Target, a bacteriocin immunity protein from Ligilactobacillus: MINWFSGGKERSKNTIDLLIDLHKSFSDSDSYSEKEVCELIRKYIRELKNPSYPVPYILNNFNLEFSKLLRIYKINLTDYQSNLLKCIRKVSNIRYGFNI
Starting antibody Fv, heavy chain then light chain: VH: QVQLPESGPRLVKPSETLSLTCSVSGELISSSNHAWTWIRQHPGKGLEWIGNIFYNDYTNYSPSLKTRLTISIDTSKNQFYLRLNSATAADTAVYYCARSSFEFVGGLWVLPGMGVWGQGTTVTVSS VL: DIVMTQSPLSLPVTPGEPASISCRSSQSLVYSDGIMLLDWYLQKPGQSPQLLIYLASNRASGVPDRFSGSGSGTYFTLKISRVEAEDVGVYYCMQHNQAPWTFGQGTKVEIK

Folding the sequences together gives this model.
């Protein structure tokens, strides 16, 4: 359960697990595009382990960069990947930052 | 225009708590897109980041101060606070409050620099 | 912690001449392509610090165009194309890519 009042560490850990699962869903590919996606996911995992900002801001930026890579490389998500992304987007839409 | 006057006791005895207030005028502290920051400057030295607070009590503290430090917000008074327990002479400094705001830059939300600063308040920790 | 190192620490200048200050970070300040989480501040004598340059290269509101910032990764430069008497003070770089936010030691700019 995400604790909306305890600060970023608890929310970071919950979200890190989602990002690890998303990363794993791409990890067996040798394609350049999926390697770029994996590097992006690793970047945000690192940021969430030592966050400088509230988690919703970090995740909104992840969503923006991830969506850009999907468009550039024309990547179609599996249902599993789409569901993980929906969970991540729910965290980023918490009232701590903005409604996007 | 936004102003950030700092206030509090100018003399603090060793082992007591250093407590400062930053009063925010010209905007609401409850805005979700601001970081409210404390900075200090020891006599003849450079700037040192103490910590910041975002809306709903998300905080980051300097590791060297973390065990003694509390930063908090009171939205009804439009103020944020610094409390530094167990003060020592090493805490003698000018203390500043500052504000940063998230902006959409380069397709991402980022926190540019601290564009608004208070005038600073000197705190001396001495017997 | 990301260590910020400025050079030089003292910079005597003649009005009308250019000045340059460098800042190195112990880790990359790249947040994303084209976004460097580095700022420059000026503290004039007796005043609070003021923001000059944000995100490595953007001038803050009201800052004259003789100030410019550049750099990427771990090396950043602040340039003053023609120093004026009002530009004296201590210049600080600061990173906010990773908490704790850290400043350089400061560069004192003064008239020769």
């Amino acid at each position: 359960m995400i604790n909306w009042f305890s600060g970023g560490k608890e929310r970071s850990k919950n979200t890190i697990d989602l990002l690890i699962d998303l990363h794993k869903s791409f990890s067996d590919s040798d394609s350049y595009s999926e390697k770029e996606v994996c590097e992006l996911i690793r970047k945000y995992i690192r940021e969430l382990k030592n966050p400088s900002y509230p988690v919703p801001y970090i995740l909104n930026n992840f969503n923006l960069e991830f969506s850009k890579l999907l468009r550039i490389y024309k990547i179609n998500l599996t249902d599993y990947q789409s569901n993980l992304l929906k969970c991540i987007r729910k965290v980023s839409n918490i009232r701590y930052g903005f409604n996007i | 225009q936004v102003q950030l006057p700092e206030s509090g006791p100018r003399l603090v005895k060793p082992s007591e708590t250093l407590s400062l207030t930053c009063s925010v005028s010209g905007e609401l502290i409850s805005s979700s897109n601001h970081a409210w920051t404390w900075i200090r400057q020891h006599p003849g030295k450079g700037l040192e980041w103490i910590g910041n607070i975002f809306y709903n009590d998300y905080t980051n503290y300097s590791p060297s101060l973390k065990t003694r430090l509390t930063i908090s917000i009171d939205t009804s008074k439009n103020q944020f606070y610094l409390r530094l327990n167990s003060a020592t002479a090493a805490d003698t400094a000018v203390y500043y409050c500052a504000r940063s705001s998230f902006e959409f830059v380069g397709g991402l939300w980022v926190l540019p620099g601290m564009g608004v600063w208070g005038q600073g308040t000197t705190v001396t920790v001495s017997s | 912690d990301i260590v910020m190192t400025q050079s030089p620490l003292s910079l005597p200048v003649t009005p009308g001449e250019p000045a340059s200050i460098s800042c190195r970070s112990s880790q990359s300040l790249v947040y994303s392509d084209g976004i460097m989480l580095l700022d420059w501040y000026l503290q004039k004598p007796g005043q609070s610090p003021q923001l000059l340059i944000y995100l490595a290269s953007n001038r803050a509101s009201g800052v004259p165009d003789r100030f410019s910032g550049s750099g990427s990764g771990t090396y950043f430069t602040l340039k003053i194309s023609r120093v004026e008497a009002e530009d004296v003070g201590v210049y600080y770089c600061m990173q906010h890519n990773q908490a704790p936010w850290t400043f350089g030691q400061g560069t004192k700019v003064e008239i020769k």

Proteins of this family protect bacteria from bacteriocins. Residues are numbered sequentially along each chain. The starting antibody sat on a mixed surface: helical Lys43, Tyr57, Asn61, Leu64 and Glu65, beside loop residues Ser52, Tyr53, Pro54 and Tyr96. Heavy-chain Phe54, Tyr55 and Tyr58 (CDR-H2) and Phe102, Leu108, Trp109 and Leu111 (CDR-H3) covered much of it, while light-chain Tyr31 and Ser32 (CDR-L1) reached Asn61 and Glu65. Every structure here is a computed model, and every verdict on binding is a prediction from the modelled interface, not a measurement. Each variant was compared with the baseline, the best design up to that point, and replaced it only if predicted to bind better.

The first variant carried heavy-chain p.Trp109Asn, in CDR-H3. The change is predicted to be harmless, with affinity about level, and the baseline stayed. Trp109 had packed on the target's Tyr57, and its backbone had hydrogen-bonded to Asn61. Asn109 kept only the backbone bond, while the backbone of heavy-chain Leu111 gained one to Tyr53. That new bond may have offset the lost aromatic packing.

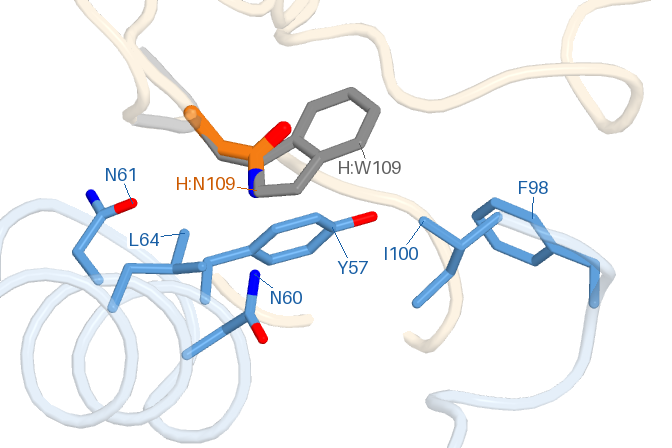
Heavy-chain p.Trp109Asn, with the old side chain in gray, the new one in orange and target residues Tyr57, Asn60, Asn61, Leu64, Phe98 and Ile100 in blue. In every panel, a dashed line is a polar contact in that particular model; only those that persist from model to model count as bonds in the text.

Next came heavy-chain p.Tyr55His in CDR-H2 together with light-chain p.Tyr31Gln in CDR-L1. The pair is predicted to impair binding severely, so the baseline stood. Tyr55 had packed on Tyr57, Tyr96 and Gly97; light-chain Tyr31 had packed on Asn61 and hydrogen-bonded to it, with a backbone bond to Lys43. Neither replacement could be placed reliably in the model. Losing two aromatic rings probably hurt, but this variant cannot say which mattered more.

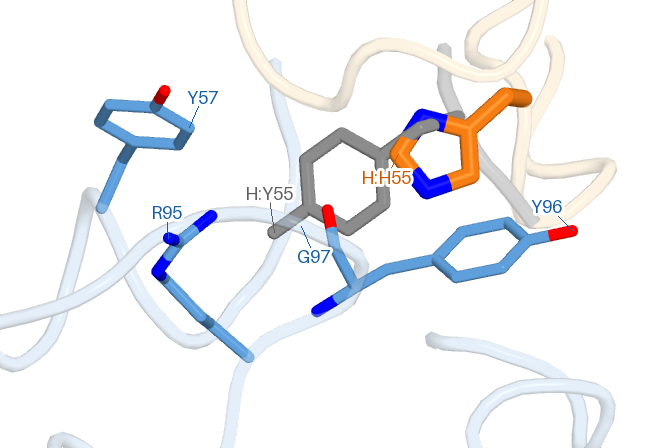
Heavy-chain p.Tyr55His near target residues Tyr57, Arg95, Tyr96 and Gly97.

Another variant joined heavy-chain p.Phe102Gln, in CDR-H3, to light-chain p.Asn97Thr, in CDR-L3. It is expected to reduce affinity, and the baseline was kept. Phe102 had packed on both Tyr53 and Tyr57, whereas Gln102 held only Tyr57. Light-chain residue 97 made slight contact with Ser52 before and after. The likelier cause is therefore the polar side chain at 102, a poorer partner for two tyrosines, though the changes were not separated.

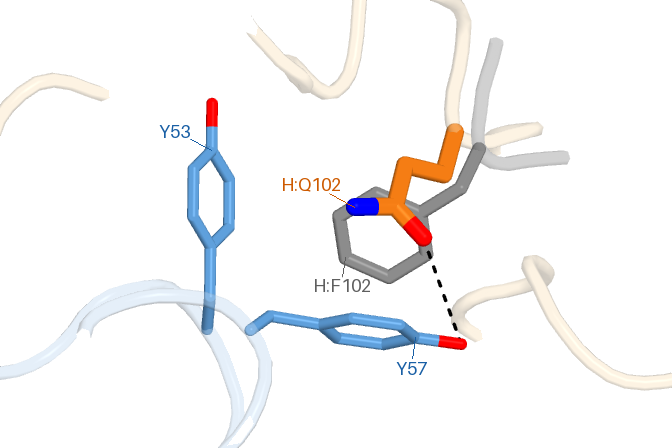
Heavy-chain p.Phe102Gln beside target residues Tyr53 and Tyr57.

Two heavy-chain changes followed, p.Ser32Asp in CDR-H1 and p.Leu111Lys in CDR-H3. Together they are predicted to weaken binding, and the baseline did not move. The backbone of Ser32 had bonded to Tyr57; Asp32 lost that bond and lay against Phe98. Lys111 still packed on Tyr53, as Leu111 had, but heavy-chain Phe54 let go of Tyr53. A new bond from the light-chain Ala99 backbone to Asn50 did not make up the difference. Charged groups set against aromatic residues may be the problem.

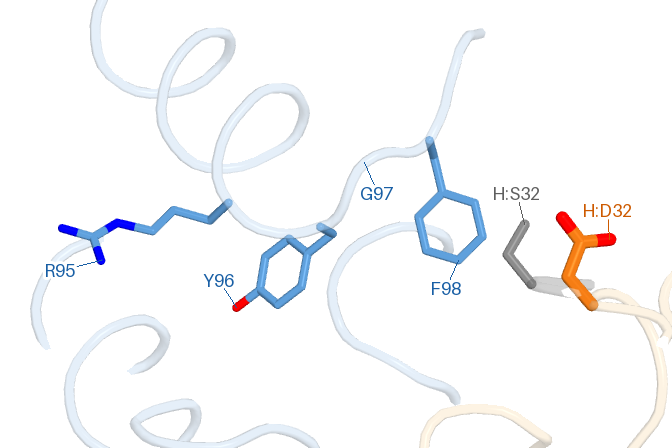
Heavy-chain p.Ser32Asp with target residues Arg95, Tyr96, Gly97 and Phe98.

Heavy-chain p.Asn56Trp, in CDR-H2, was tried alone. Predicted affinity was essentially unchanged, and the baseline remained. Asn56 had only grazed Tyr96; Trp56 packed on it, and the Leu111 backbone gained a bond to Tyr53. The contacts do not explain why these additions brought no predicted benefit.

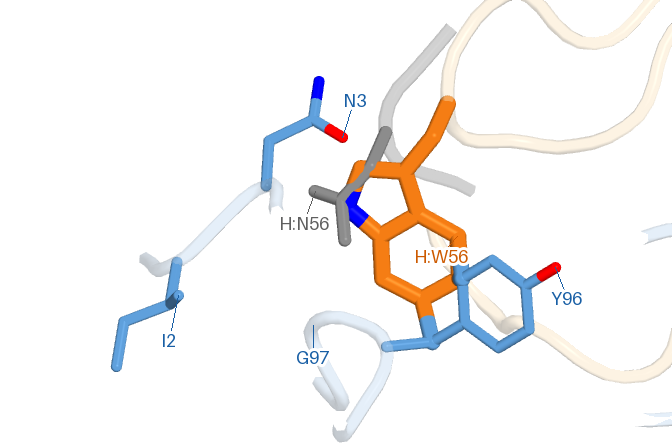
Heavy-chain p.Asn56Trp near target residues Ile2, Asn3, Tyr96 and Gly97.

Also in CDR-H2, heavy-chain p.Tyr58Phe removed a single hydroxyl. This change is expected to enhance affinity, and the variant became the new baseline. Tyr58 had packed on Gly7, Gly8, Tyr53 and Pro54. Phe58 kept the last two and exchanged the glycines for Pro51 and Ser52. A ring without a polar group probably suits this proline- and tyrosine-lined patch better.

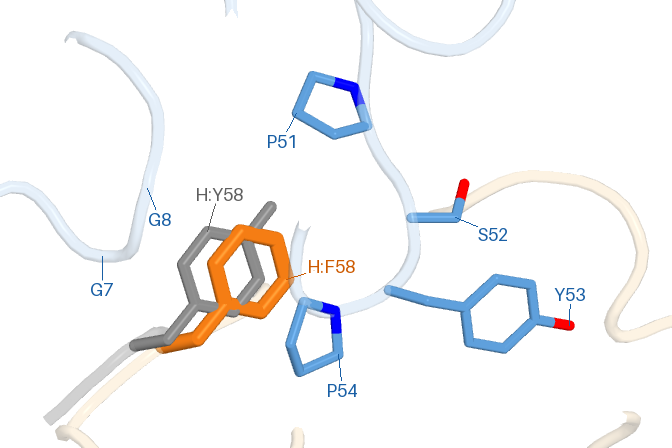
Heavy-chain p.Tyr58Phe with target residues Gly7, Gly8, Pro51, Ser52, Tyr53 and Pro54.

On that baseline, heavy-chain p.Tyr55His was tested by itself. It is predicted to be harmless, with no real gain or loss, and was not carried forward. Tyr55 now packed on Pro54, while His55 held no steady contact. The antibody shifted: heavy-chain Phe54 reached Phe98, but Leu111 lost its packing on Tyr53 and light-chain His96 lost a backbone bond to the same residue. Since His55 alone cost little here, light-chain p.Tyr31Gln may have done much of the damage in the earlier pair, though the baselines differ.

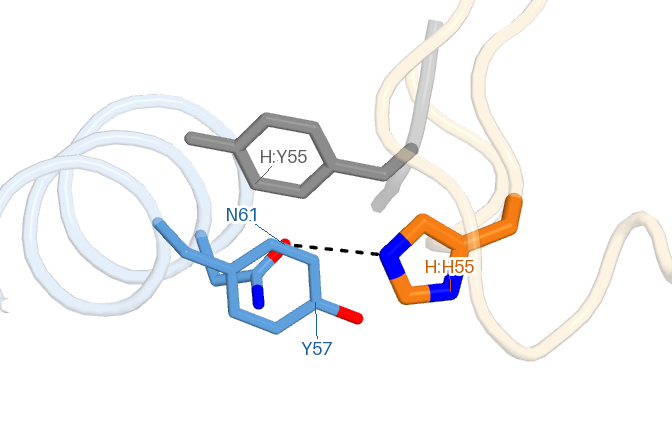
Heavy-chain p.Tyr55His, with the old antibody laid onto the new pose, near target residues Tyr57 and Asn61.

The following variant had heavy-chain p.Phe58Tyr, restoring the original residue, plus p.Phe102Trp. The combination is predicted to impair binding, leaving the baseline in place. The antibody settled in a different pose. Tyr58 left the Pro51 to Pro54 stretch for Ser67, Lys68, Arg71 and Ile100, with hydrogen bonds to Arg71 and to the backbone of Asn99. Trp102 left Tyr53, Pro54 and Tyr57 for Ile2, Trp4, Asn60, Ile94 and Tyr96. The bulkier indole may not fit the space Phe102 filled, but the two changes cannot be told apart.

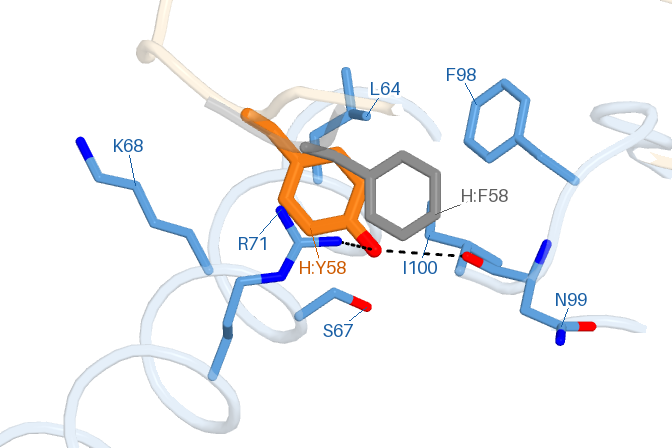
Heavy-chain p.Phe58Tyr, with the old antibody laid onto the new pose, near target residues Leu64, Ser67, Lys68, Arg71, Phe98, Asn99 and Ile100.

Heavy-chain p.Leu108Gln and p.Trp109Val altered neighbors in CDR-H3. Predicted binding weakened greatly, so the baseline held. Leu108 had packed on Asn61, Leu64 and Glu65; Gln108 gained hydrogen bonds to Tyr44 and Glu65 but lost Leu64. Val109 kept the backbone bond to Asn61 and packed on Tyr57, Tyr96, Phe98 and Ile100. Light-chain Ser32 lost its bond to Glu65. Replacing a greasy side chain with a polar one beside Leu64 is a plausible cause, although the paired change leaves doubt.

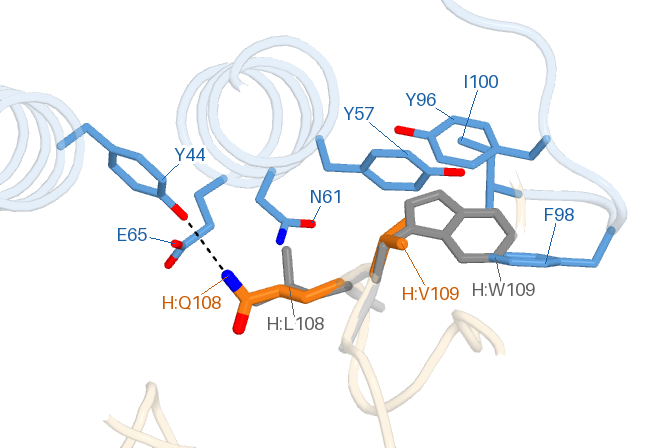
Heavy-chain p.Trp109Val and p.Leu108Gln with target residues Tyr44, Tyr57, Asn61, Glu65, Tyr96, Phe98 and Ile100.

Attention turned to the light chain with p.Ser32Ala in CDR-L1 and p.Ala99Thr in CDR-L3. The pair is predicted to be harmless, neither better nor worse, and the baseline stayed. Ala32 lost the hydrogen bond to Glu65, and Thr99 packed on Ser52 in place of the backbone bond Ala99 had made there. Heavy-chain Phe58 also picked up Gly8 and Lys9, while light-chain His96 lost its backbone bond to Tyr53. These small gains and losses may simply balance.

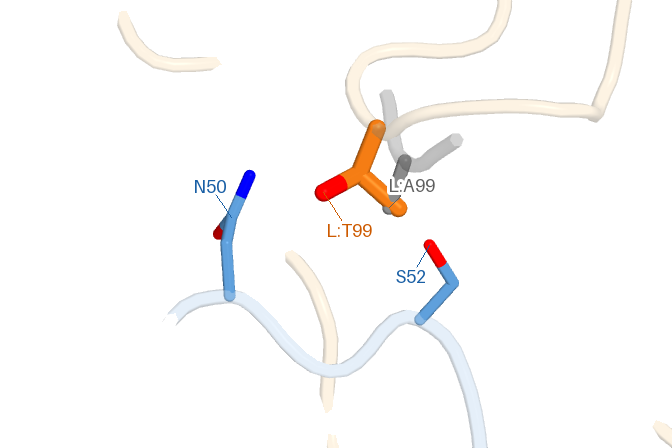
Light-chain p.Ala99Thr beside target residues Asn50 and Ser52.

Heavy-chain p.Ser32Ile and p.Phe102Val were then combined. They are expected to reduce affinity, and the baseline persisted. Ser32 had packed on Tyr96 and bonded through its backbone to Tyr57; Ile32 only skimmed Ile94, Arg95 and Tyr96. Val102 touched Tyr57 and Tyr96 but gave up Tyr53 and Pro54. The backbones of Trp109 and Leu111 gained bonds to Tyr57, evidently without full compensation. A small aliphatic group probably covers less at 102 than a phenyl ring, though Ile32 may share the blame.

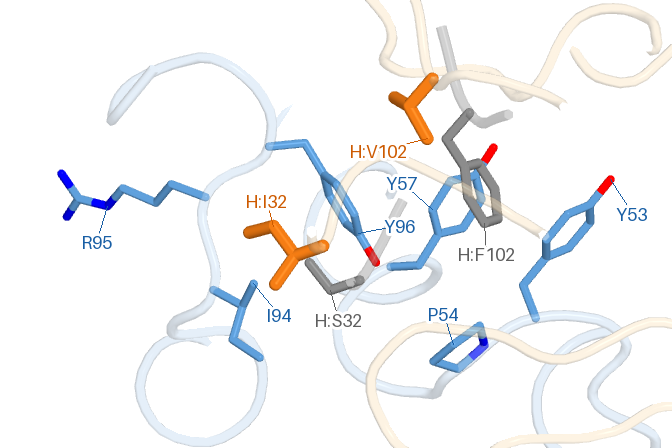
Heavy-chain p.Ser32Ile and p.Phe102Val near target residues Tyr53, Pro54, Tyr57, Ile94, Arg95 and Tyr96.

Light-chain p.Asp33Met, in CDR-L1, was a lone change. Binding is predicted to hold steady, and the baseline was retained. Asp33 had no steady contact; Met33 packed on Glu65 and Lys68, and light-chain Tyr31 added packing and a hydrogen bond to Glu47. An uncharged side chain against two charged residues may gain little.

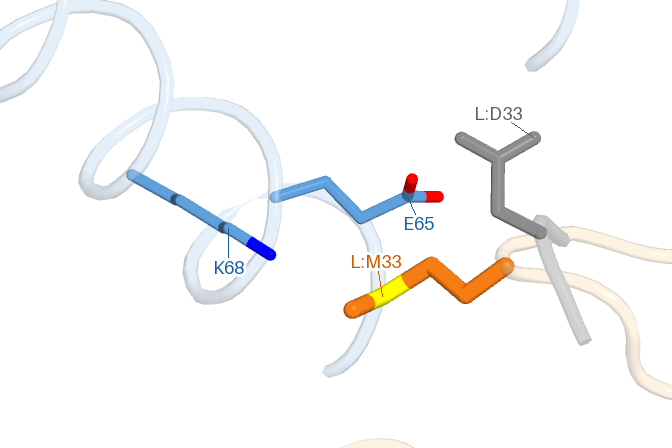
Light-chain p.Asp33Met with target residues Glu65 and Lys68.

Heavy-chain p.Leu108Asn was paired with light-chain p.Asn97Phe. This variant is predicted to be markedly harmful, and the baseline survived. Asn108 still packed on Asn61 and Glu65 but, like Gln108 before it, lost Leu64. Phe97 only brushed Ser52, no longer reaching Tyr53. Loss of the greasy contact at 108 again looks the likelier cause, without proof.

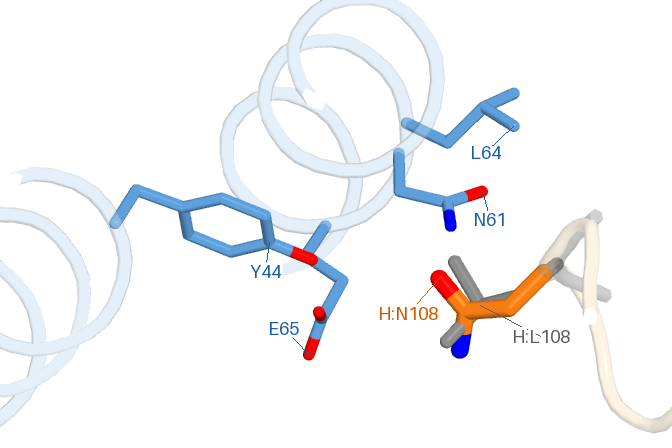
Heavy-chain p.Leu108Asn near target residues Tyr44, Asn61, Leu64 and Glu65.

Two further CDR-H2 changes were made together, heavy-chain p.Asn56Asp and p.Asn60Ile. They are predicted to strengthen binding, and this variant became the baseline. Asn56 had packed on Trp4, whereas Asp56 lay only lightly near Pro54 and Tyr96. The Asn60 side chain had hydrogen-bonded to the backbone of Ser52; Ile60 packed on Ser52 instead. Elsewhere, backbone bonds formed from Leu111 to Tyr53 and from light-chain Ala99 to Asn50, and light-chain Tyr31 packed on Glu47. Phe58 lost Ser52, and light-chain His96 lost its bond to Tyr53. The added contacts may account for the gain, but neither change can claim it alone.

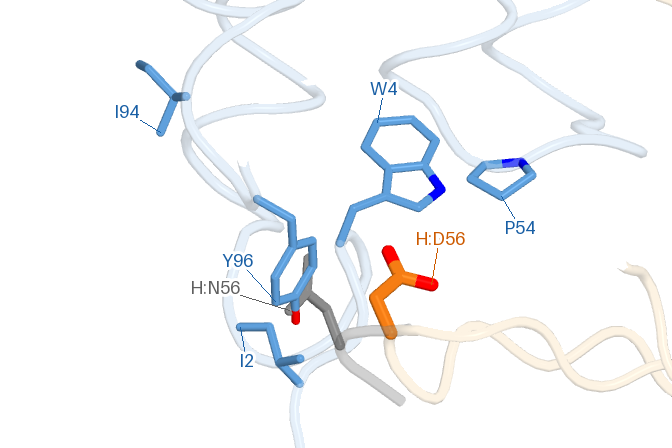
Heavy-chain p.Asn56Asp with target residues Ile2, Trp4, Pro54, Ile94 and Tyr96.

Heavy-chain p.Val110Met, in CDR-H3, was joined by light-chain p.Leu37Arg, in CDR-L1. Binding is predicted to suffer, and the baseline stayed put. Both original residues had lightly touched Tyr53, and neither replacement made steady contact. The Leu111 backbone lost its bond to Tyr53, and light-chain Tyr31 lost its bonds to Lys43 and Asn61, while light-chain Ser32 gained packing on Lys43. Larger side chains may have disturbed these neighbors.

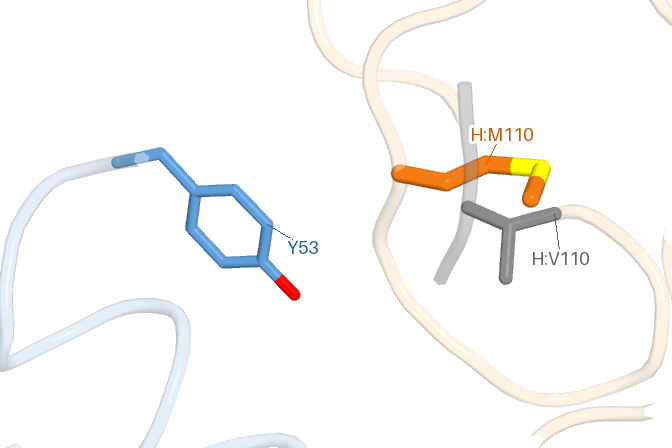
Heavy-chain p.Val110Met beside target residue Tyr53.

Heavy-chain p.Tyr55His returned, now alongside p.Val110Met. The two are expected to reduce affinity, and the baseline was unchanged. His55 packed on Tyr96 just as Tyr55 had, and Met110 lightly met Tyr53 and Asn61. Asp56 even gained a hydrogen bond to Tyr96, and Trp109 packed on Phe98. These contacts do not explain the loss.

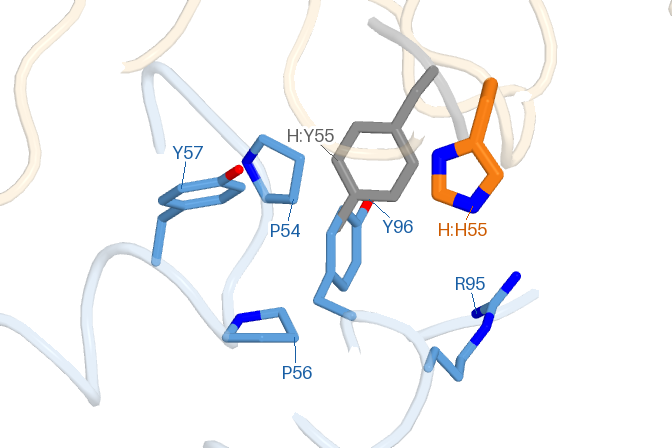
Heavy-chain p.Tyr55His near target residues Pro54, Pro56, Tyr57, Arg95 and Tyr96.

The best design was therefore the one carrying heavy-chain p.Tyr58Phe, p.Asn56Asp and p.Asn60Ile. It is predicted to bind far better than the starting antibody, with moderate confidence in its modelled interface.

Final antibody, heavy chain then light chain: VH: QVQLPESGPRLVKPSETLSLTCSVSGELISSSNHAWTWIRQHPGKGLEWIGNIFYDDFTIYSPSLKTRLTISIDTSKNQFYLRLNSATAADTAVYYCARSSFEFVGGLWVLPGMGVWGQGTTVTVSS VL: DIVMTQSPLSLPVTPGEPASISCRSSQSLVYSDGIMLLDWYLQKPGQSPQLLIYLASNRASGVPDRFSGSGSGTYFTLKISRVEAEDVGVYYCMQHNQAPWTFGQGTKVEIK

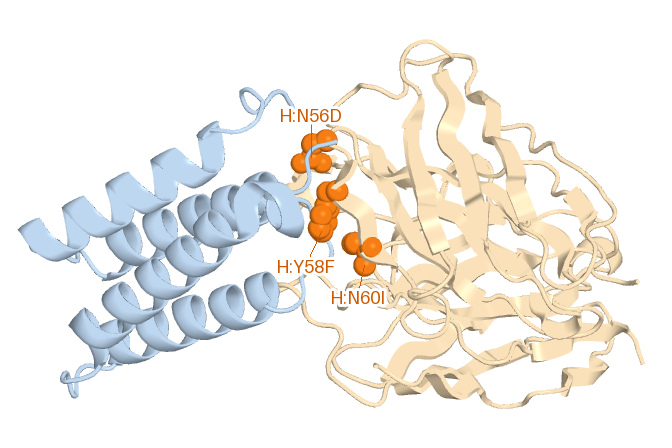
The whole final complex, with the target in pale blue, the antibody in pale orange and the side chains that differ from the start as orange spheres.

The predictions favor a binder that offers this target greasy and aromatic side chains at the center, with hydrogen bonds around them. At heavy-chain 58, phenylalanine is preferred over tyrosine against Pro51, Tyr53 and Pro54; the single change supports this directly. Position 102 also seems to want phenylalanine, on Tyr53, Pro54 and Tyr57, since glutamine, valine and tryptophan all appeared in weaker variants, though always with a partner. Position 108 seems to need leucine to reach Leu64: both polar replacements came with large predicted losses, again in pairs. Isoleucine at 60, with aspartate at 56, is favored as a pair only.

Other positions look more forgiving. Trp109 tolerated asparagine while its backbone bond to Asn61 survived, and Tyr55 tolerated histidine when changed alone. Light-chain Tyr31 is worth keeping for its links to Lys43, Glu47 and Asn61, though its own contribution was never isolated. It seems wise to avoid polar side chains at 102 and 108, and to be wary of aspartate or isoleucine at heavy-chain 32, lysine at 111 and methionine at 110, with the doubt that each was tested only in company.